# A minibinder against PpsA, mutation by mutation

The surface covered by this binder was a patch of helices and loops on the phthiocerol/phenolphthiocerol synthesis polyketide synthase type I, PpsA. One helical stretch offered serine and threonine beside leucine and isoleucine. Nearby lay a tryptophan, tyrosines and several acidic side chains.

The target sequence, which may be just one domain of PpsA: MAKNISAEEAQKWLIEEIAQRVGVAPSEVPADQYFDELDLDSTQALIIAGEMESWLGFELGTTALWYHPTIEALAAHIAEESQKHTAAA

The starting design, a 93-residue minibinder that met the target with its third and fourth helices: SNKSLDELVAEAVDKLENAPDSEKFTSVRAILKANDDAKQNMDVLSVLADKYWGKVVEIRKKREKAGSEELDKEWEKTELLFRVLQKLIEEFQ

Folding the sequences together gives this model.
């Protein structure tokens, strides 16, 4: 069940999910830092990646976080991929 | 006596690296199921995730410089391993 997601929606989702997992307020999650600088361990990253794909309704691949290693970069990638998946209808 | 964290990690690494791809999930799952200690099982999975995270960064850097069929296959194996770990973490968390 694919969604047409904007970069702003994806960034908000990622910030809120990471904030919950790390235990901080969403305002404390910097969108322009590498994921490994966010005190997010590798198991949490894998859980978030799986929940993200379930939310999106399509797969990005587990390597997406490595090619797009900040919240901003990943959110932009998600928006781009979301358009491809909804345009195929 | 009970297996240590290091022994469990070593057994799981052996399966992740050497078992057939179709058997990697079930092989590691069996190791963890036989170990009736939920916290230790999550510690094992955390160590495994950390181990392969570093290897993935190296593969990413090589692939960014020059793509190749060998690097693409290495990527596919890496994604498989993380999918296996992701599923195990979901089951045992």
């Amino acid at each position: 069940m694919a969604k047409n997601i904007s970069a702003e929606e994806a960034q908000k989702w990622l910030i809120e999910e990471i904030a919950q997992r790390v235990g901080v307020a969403p305002s404390e999650v910097p969108a322009d830092q590498y994921f490994d600088e966010l005190d997010l361990d590798s198991t949490q990253a894998l859980i978030i990646a799986g929940e993200m794909e379930s939310w999106l309704g399509f797969e990005l691949g587990t390597t997406a976080l490595w090619y797009h290693p900040t919240i901003e970069a990943l959110a932009a990638h998600i928006a781009e991929e979301s358009q491809k998946h909804t345009a195929a209808a | 006596s009970n297996k240590s964290l290091d022994e469990l990690v070593a057994e799981a690494v052996d399966k992740l690296e050497n078992a057939p791809d179709s058997e990697k999930f079930t092989s590691v799952r069996a190791i963890l199921k036989a170990n009736d200690d939920a916290k230790q099982n999550m510690d094992v999975l955390s160590v495994l995730a950390d181990k392969y995270w570093g290897k993935v960064v190296e593969i990413r850097k090589k692939r960014e410089k020059a793509g190749s069929e060998e690097l693409d296959k290495e990527w596919e194996k890496t994604e498989l391993l993380f999918r296996v770990l992701q599923k195990l973490i979901e089951e045992f968390q």

Nothing here was measured: the structures were predicted by computer, and each outcome was calculated from the modelled interface. Each variant was built on and compared with the best design up to that point, the working design. Target residues are identified as such, and all others belong to the binder.

## 1. D50I and L85F

On helix 3, D50 made hydrogen bonds to target S42, including one through the backbone. On helix 4, L85 only grazed target L46. Together, D50I and L85F were predicted to be strongly deleterious. The variant could not be placed reliably on the target. Isoleucine's side chain cannot form hydrogen bonds, which may have mattered, but neither mutation was tested alone.

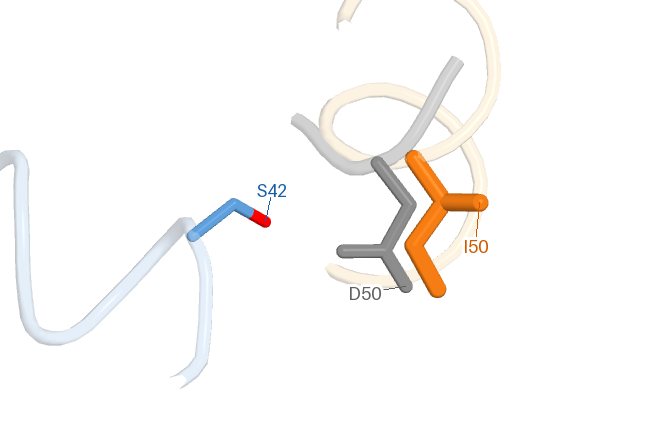
D50I near target S42, with the variant laid onto the earlier design's pose, the old side chain gray, the new one orange and the target blue. Only one of the repeated predictions is pictured each time, with dashes for its possible hydrogen bonds; the text counts only contacts that most of the models share.

## 2. W53F and I89Y

W53, on helix 3, lay against target S42, A45 and W66, while I89, on helix 4, touched target T43 and I47. With W53F and I89Y, predicted affinity was lower. The binding geometry was uncertain, so the cause could have been the smaller ring at 53, the bulkier group at 89, or both.

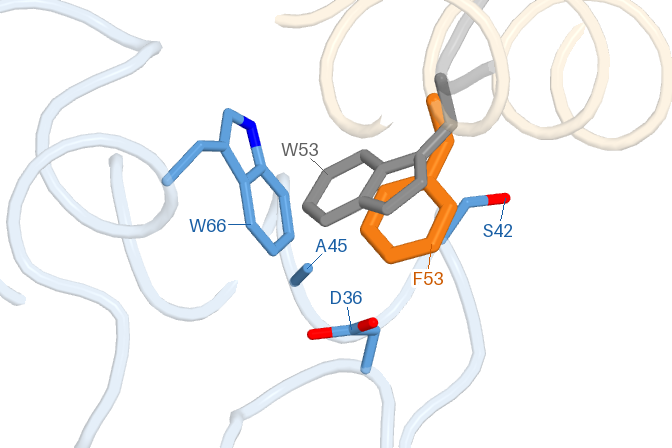
W53F with target D36, S42, A45 and W66.

## 3. S46Q

S46Q lengthened a helix 3 residue that had scarcely reached target S42 and T43. It was predicted to be neutral, and the starting design was retained. Glutamine hydrogen-bonded to both residues and rested against target T43. Those bonds may simply have replaced comparable ones with water.

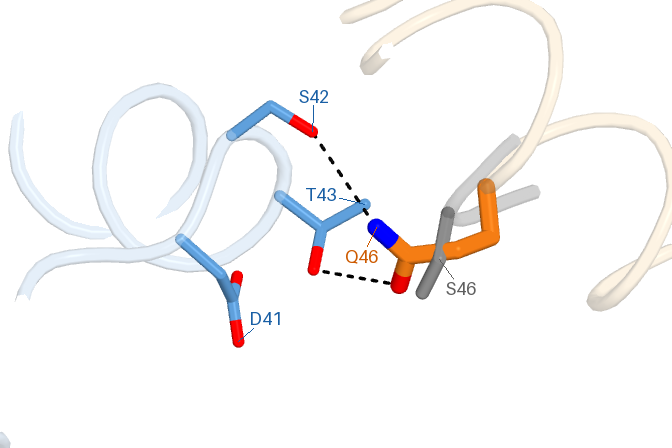
S46Q with target D41, S42 and T43.

## 4. R83H

R83, on helix 4, formed a salt bridge with target E53 and leaned on target T62. The calculation disfavored R83H, and no dependable model of the complex emerged. Histidine is shorter than arginine and mostly uncharged, so it probably could not sustain the salt bridge.

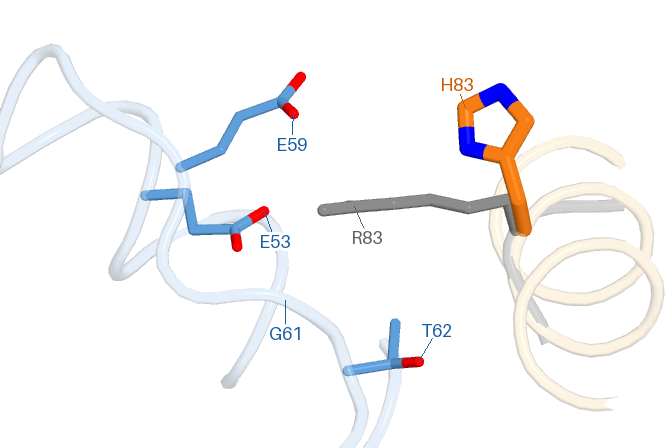
R83H laid onto the earlier design's pose, with target E53, E59, G61 and T62.

## 5. W75M

W75M replaced a helix 4 tryptophan that touched target Y67. Predicted affinity was higher, and this variant became the working design. Methionine reached target T63 and W66 as well as Y67, and the binder's I89 gained contact with target L46. A flexible nonpolar chain probably followed this surface better than a rigid ring system.

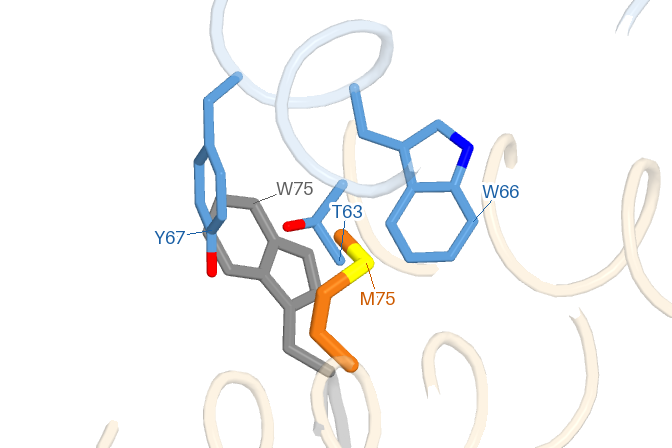
W75M with target T63, W66 and Y67, the old binder laid onto the new pose.

## 6. Q86R

Q86, on helix 4, hydrogen-bonded to the backbone of target L46. Q86R left predicted affinity about the same and was not kept. Arginine lay against target L46 and G50 and formed a salt bridge with target E53. Elsewhere, V57 met target W66, while I89 lost target L46. The gains and losses may have cancelled.

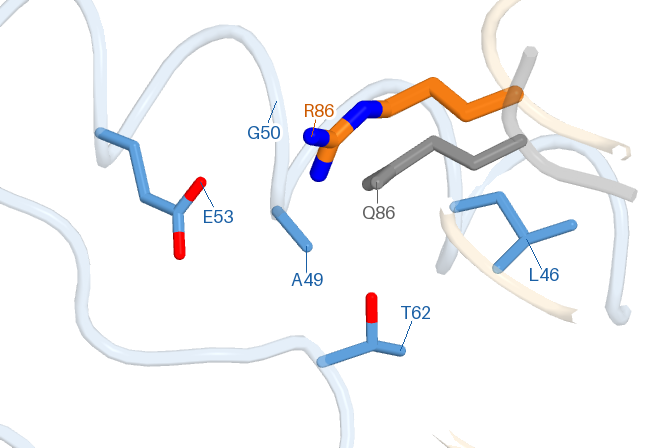
Q86R with target L46, A49, G50, E53 and T62.

## 7. D50L and F82G

D50 hydrogen-bonded to target S42, and F82, on helix 4, sat among target L46, T62 and W66. The combination of D50L and F82G was strongly disfavored by the calculation. No trustworthy bound arrangement was found. Removing either a polar partner or a large nonpolar side chain could have been costly, and their effects could not be separated.

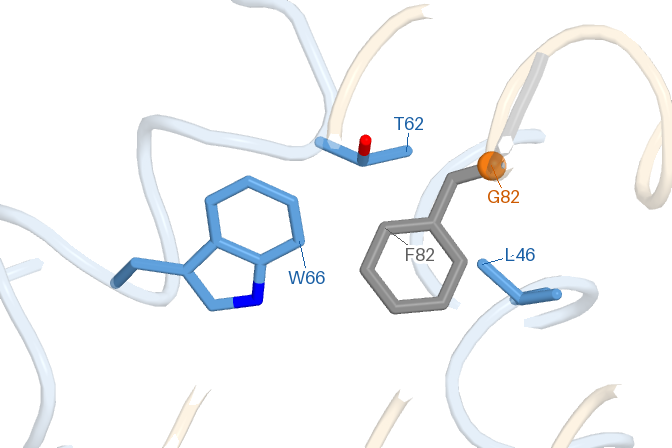
F82G laid onto the earlier design's pose, with target L46, T62 and W66.

## 8. V56A and F82L

V56, on helix 3, touched target W66, and F82 touched target L46, T62 and W66. V56A with F82L was predicted to be highly beneficial, and both joined W75M in the working design.

A56 still met target W66, and L82 kept target L46 and W66. W53 now reached target L46 and L65, and V57 reached target W66, although E79 lost a backbone hydrogen bond with target T62 and its contact with target T63. Smaller nonpolar side chains may have let the helices settle closer to the target, but the credit belonged to the pair.

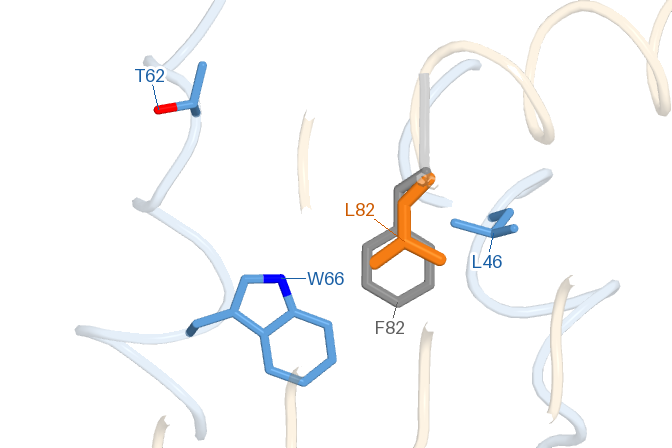
F82L with target L46, T62 and W66.

## 9. M75T

M75 spanned target T63, W66 and Y67. M75T lowered predicted affinity, so methionine stayed. Threonine touched and hydrogen-bonded to target Y67 but no longer reached target T63 or W66, and D72 lost its own bond to target Y67. Nonpolar reach seemed to matter more here than a new hydrogen bond.

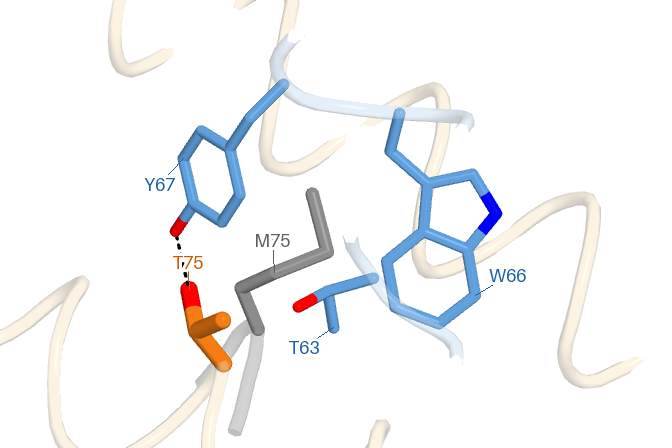
M75T with target T63, W66 and Y67.

## 10. E64H and R83G

E64, on helix 3, hydrogen-bonded to target Y34, while R83 paired with target E53. With E64H and R83G, predicted affinity was far lower. Histidine found no consistent partner, and glycine only brushed target T62. Hydrogen bonds from D72, E79 and Q86 to the target also disappeared. A cost from losing the salt bridge would fit R83H, though E64H may have contributed.

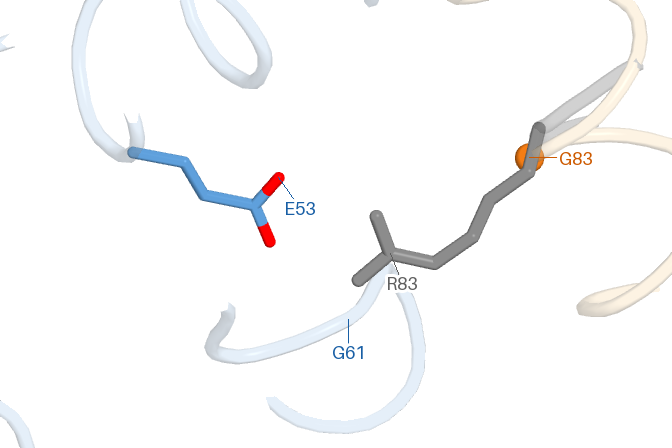
R83G with target E53 and G61.

## 11. E79G

E79, on helix 4, rested on target T62 and hydrogen-bonded to target W66. E79G was favored by the calculation and entered the working design.

Glycine itself hardly touched target T62, but R83 gained a salt bridge with target E59, E76 met target T63, and S46 hydrogen-bonded to target T43. Q86 lost its bond to the backbone of target L46. Removing bulk and negative charge beside an acidic loop may have helped the neighboring residues engage it.

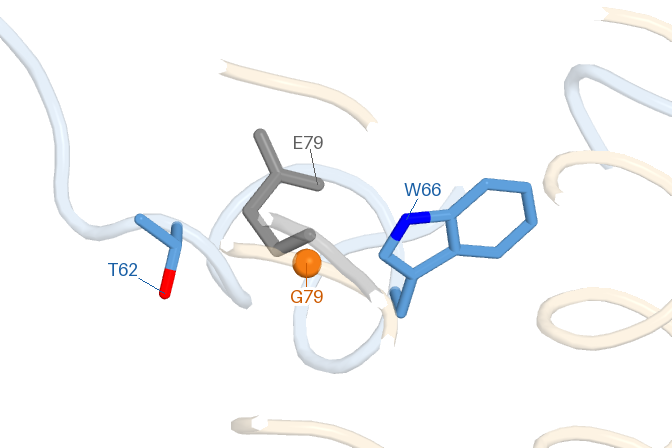
E79G with target T62 and W66.

## 12. Q86Y

Q86 now lay against target L46, A49 and G50 and hydrogen-bonded to target E53. Q86Y was predicted to be strongly deleterious. Tyrosine kept these contacts except target A49, but R83 lost its hold on target L60 and T62, and K87 lost its salt bridge with target E59. Since flexible arginine had been tolerated earlier, the rigid ring may have been more disruptive than size alone.

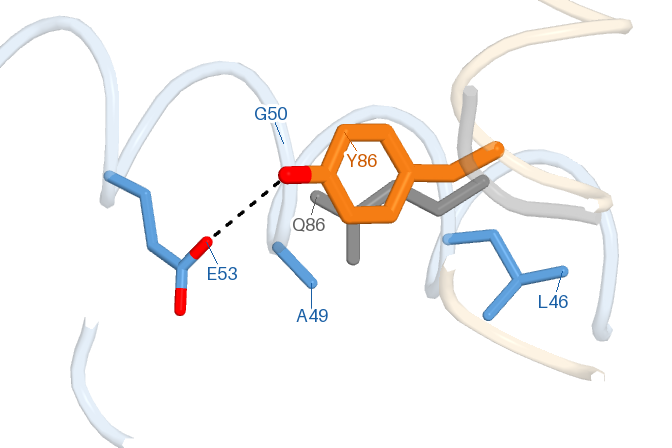
Q86Y with target L46, A49, G50 and E53.

## 13. A49Q

The binder's A49, on helix 3, sat against target S42. A49Q brought a large fall in predicted affinity. Glutamine touched target S42, T43 and L46 and hydrogen-bonded to target T43. However, hydrogen bonds were lost between S46 and target T43, D50 and target S42, and R83 and target L60. The longer side chain may have wedged open a close fit.

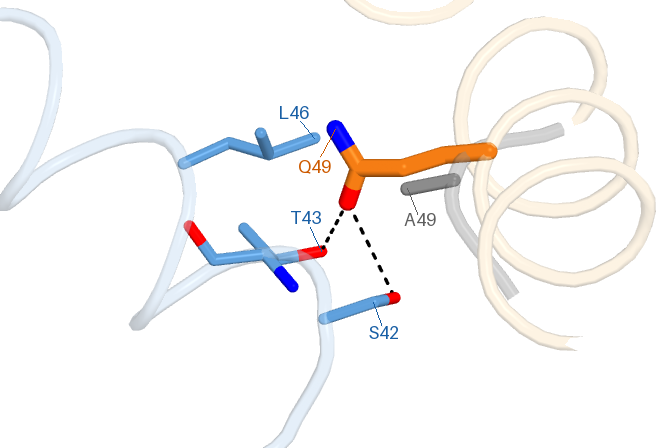
A49Q with target S42, T43 and L46.

## 14. A49W

A49W replaced the same alanine, whose partner was target S42. The calculation strongly disfavored it. Tryptophan contacted target S42 and L46 and bonded to the backbone of target S42. Meanwhile, S46 and D50 lost the same hydrogen bonds as with A49Q, and W53 lost target L46. Similar results from such different side chains suggested a shortage of room.

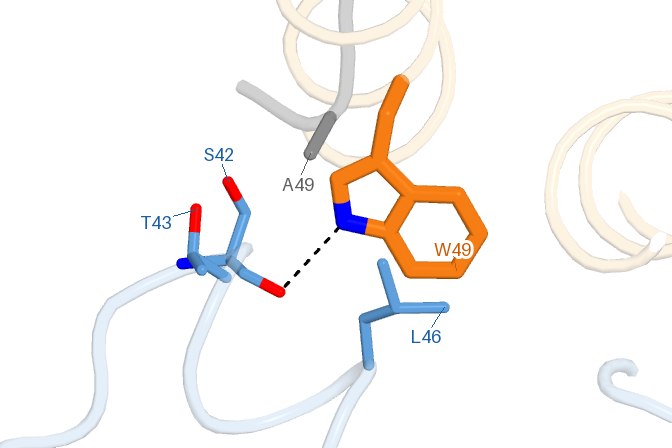
A49W with target S42, T43 and L46.

## 15. G79T and Q86L

G79 made only glancing contact with target T62, while Q86 touched target L46, A49 and G50 and bonded to target E53. G79T with Q86L was predicted to be deleterious.

Threonine hydrogen-bonded to target T62 and touched target T62, T63 and W66, whereas leucine kept only target L46. The contacts that S46, E76 and R83 had gained with E79G vanished. Restored bulk at 79 or lost polarity at 86 could each have been responsible.

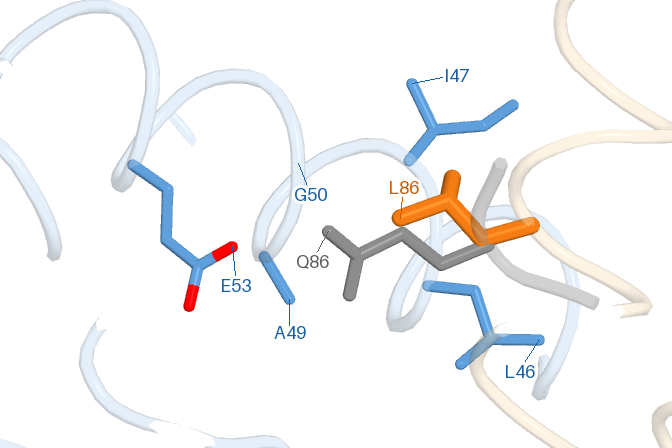
Q86L with target L46, I47, A49, G50 and E53.

## 16. I89R

I89 covered target T43, L46 and I47. Predicted affinity was lower with I89R, and isoleucine was retained. Arginine kept target T43 and I47 but lost target L46, while W53 traded target L46 for target D36. A charged side chain was probably a poorer match for this largely nonpolar patch.

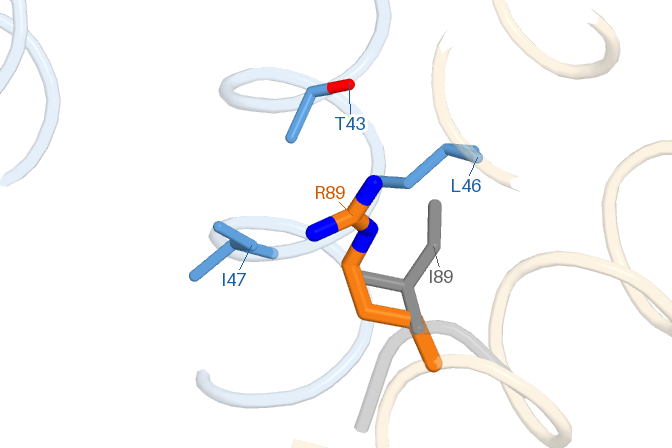
I89R with target T43, L46 and I47.

## The final design

The best design carried V56A, W75M, E79G and F82L, and its predicted affinity was far higher than that of the starting design. Its interface was modelled with confidence.

The final sequence: SNKSLDELVAEAVDKLENAPDSEKFTSVRAILKANDDAKQNMDVLSVLADKYWGKAVEIRKKREKAGSEELDKEMEKTGLLLRVLQKLIEEFQ

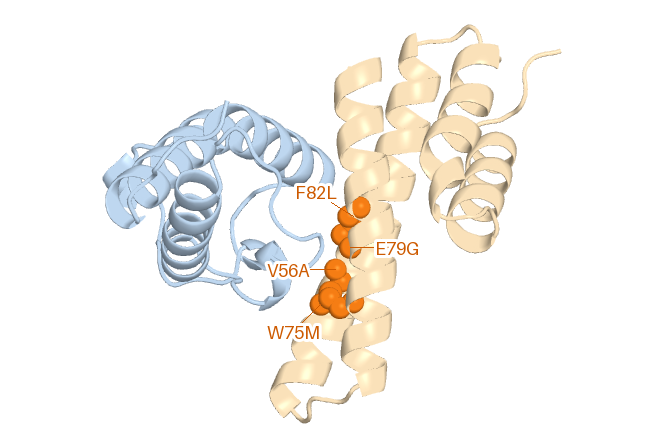
The whole final complex, with the target pale blue, the binder pale orange and the side chains that differ from the start as orange spheres.

## What this target wants from a binder

The predictions favored a nonpolar center over target L46 and W66. W53 spanned both, with small A56 and medium-sized L82 alongside, though those two were favored only as a pair. Flexible M75 reached across target T63, W66 and Y67, and branched, nonpolar I89 covered target T43, L46 and I47.

Around that center, the favored design kept polar partners: D50 for target S42, E64 for target Y34, Q86 for target E53, and long, positive R83 for target E53 and E59. The evidence for D50, W53 and E64 was less direct, because none was mutated alone. Very small residues were preferred at 49 and 79, alanine and glycine respectively.

The calculations argued against enlarging 49, putting threonine at 75, removing the arginine at 83, or placing tyrosine at 86 or arginine at 89. New contacts at a mutated position were often not enough, and the predictions generally favored side chains that left the surrounding interface room to fit.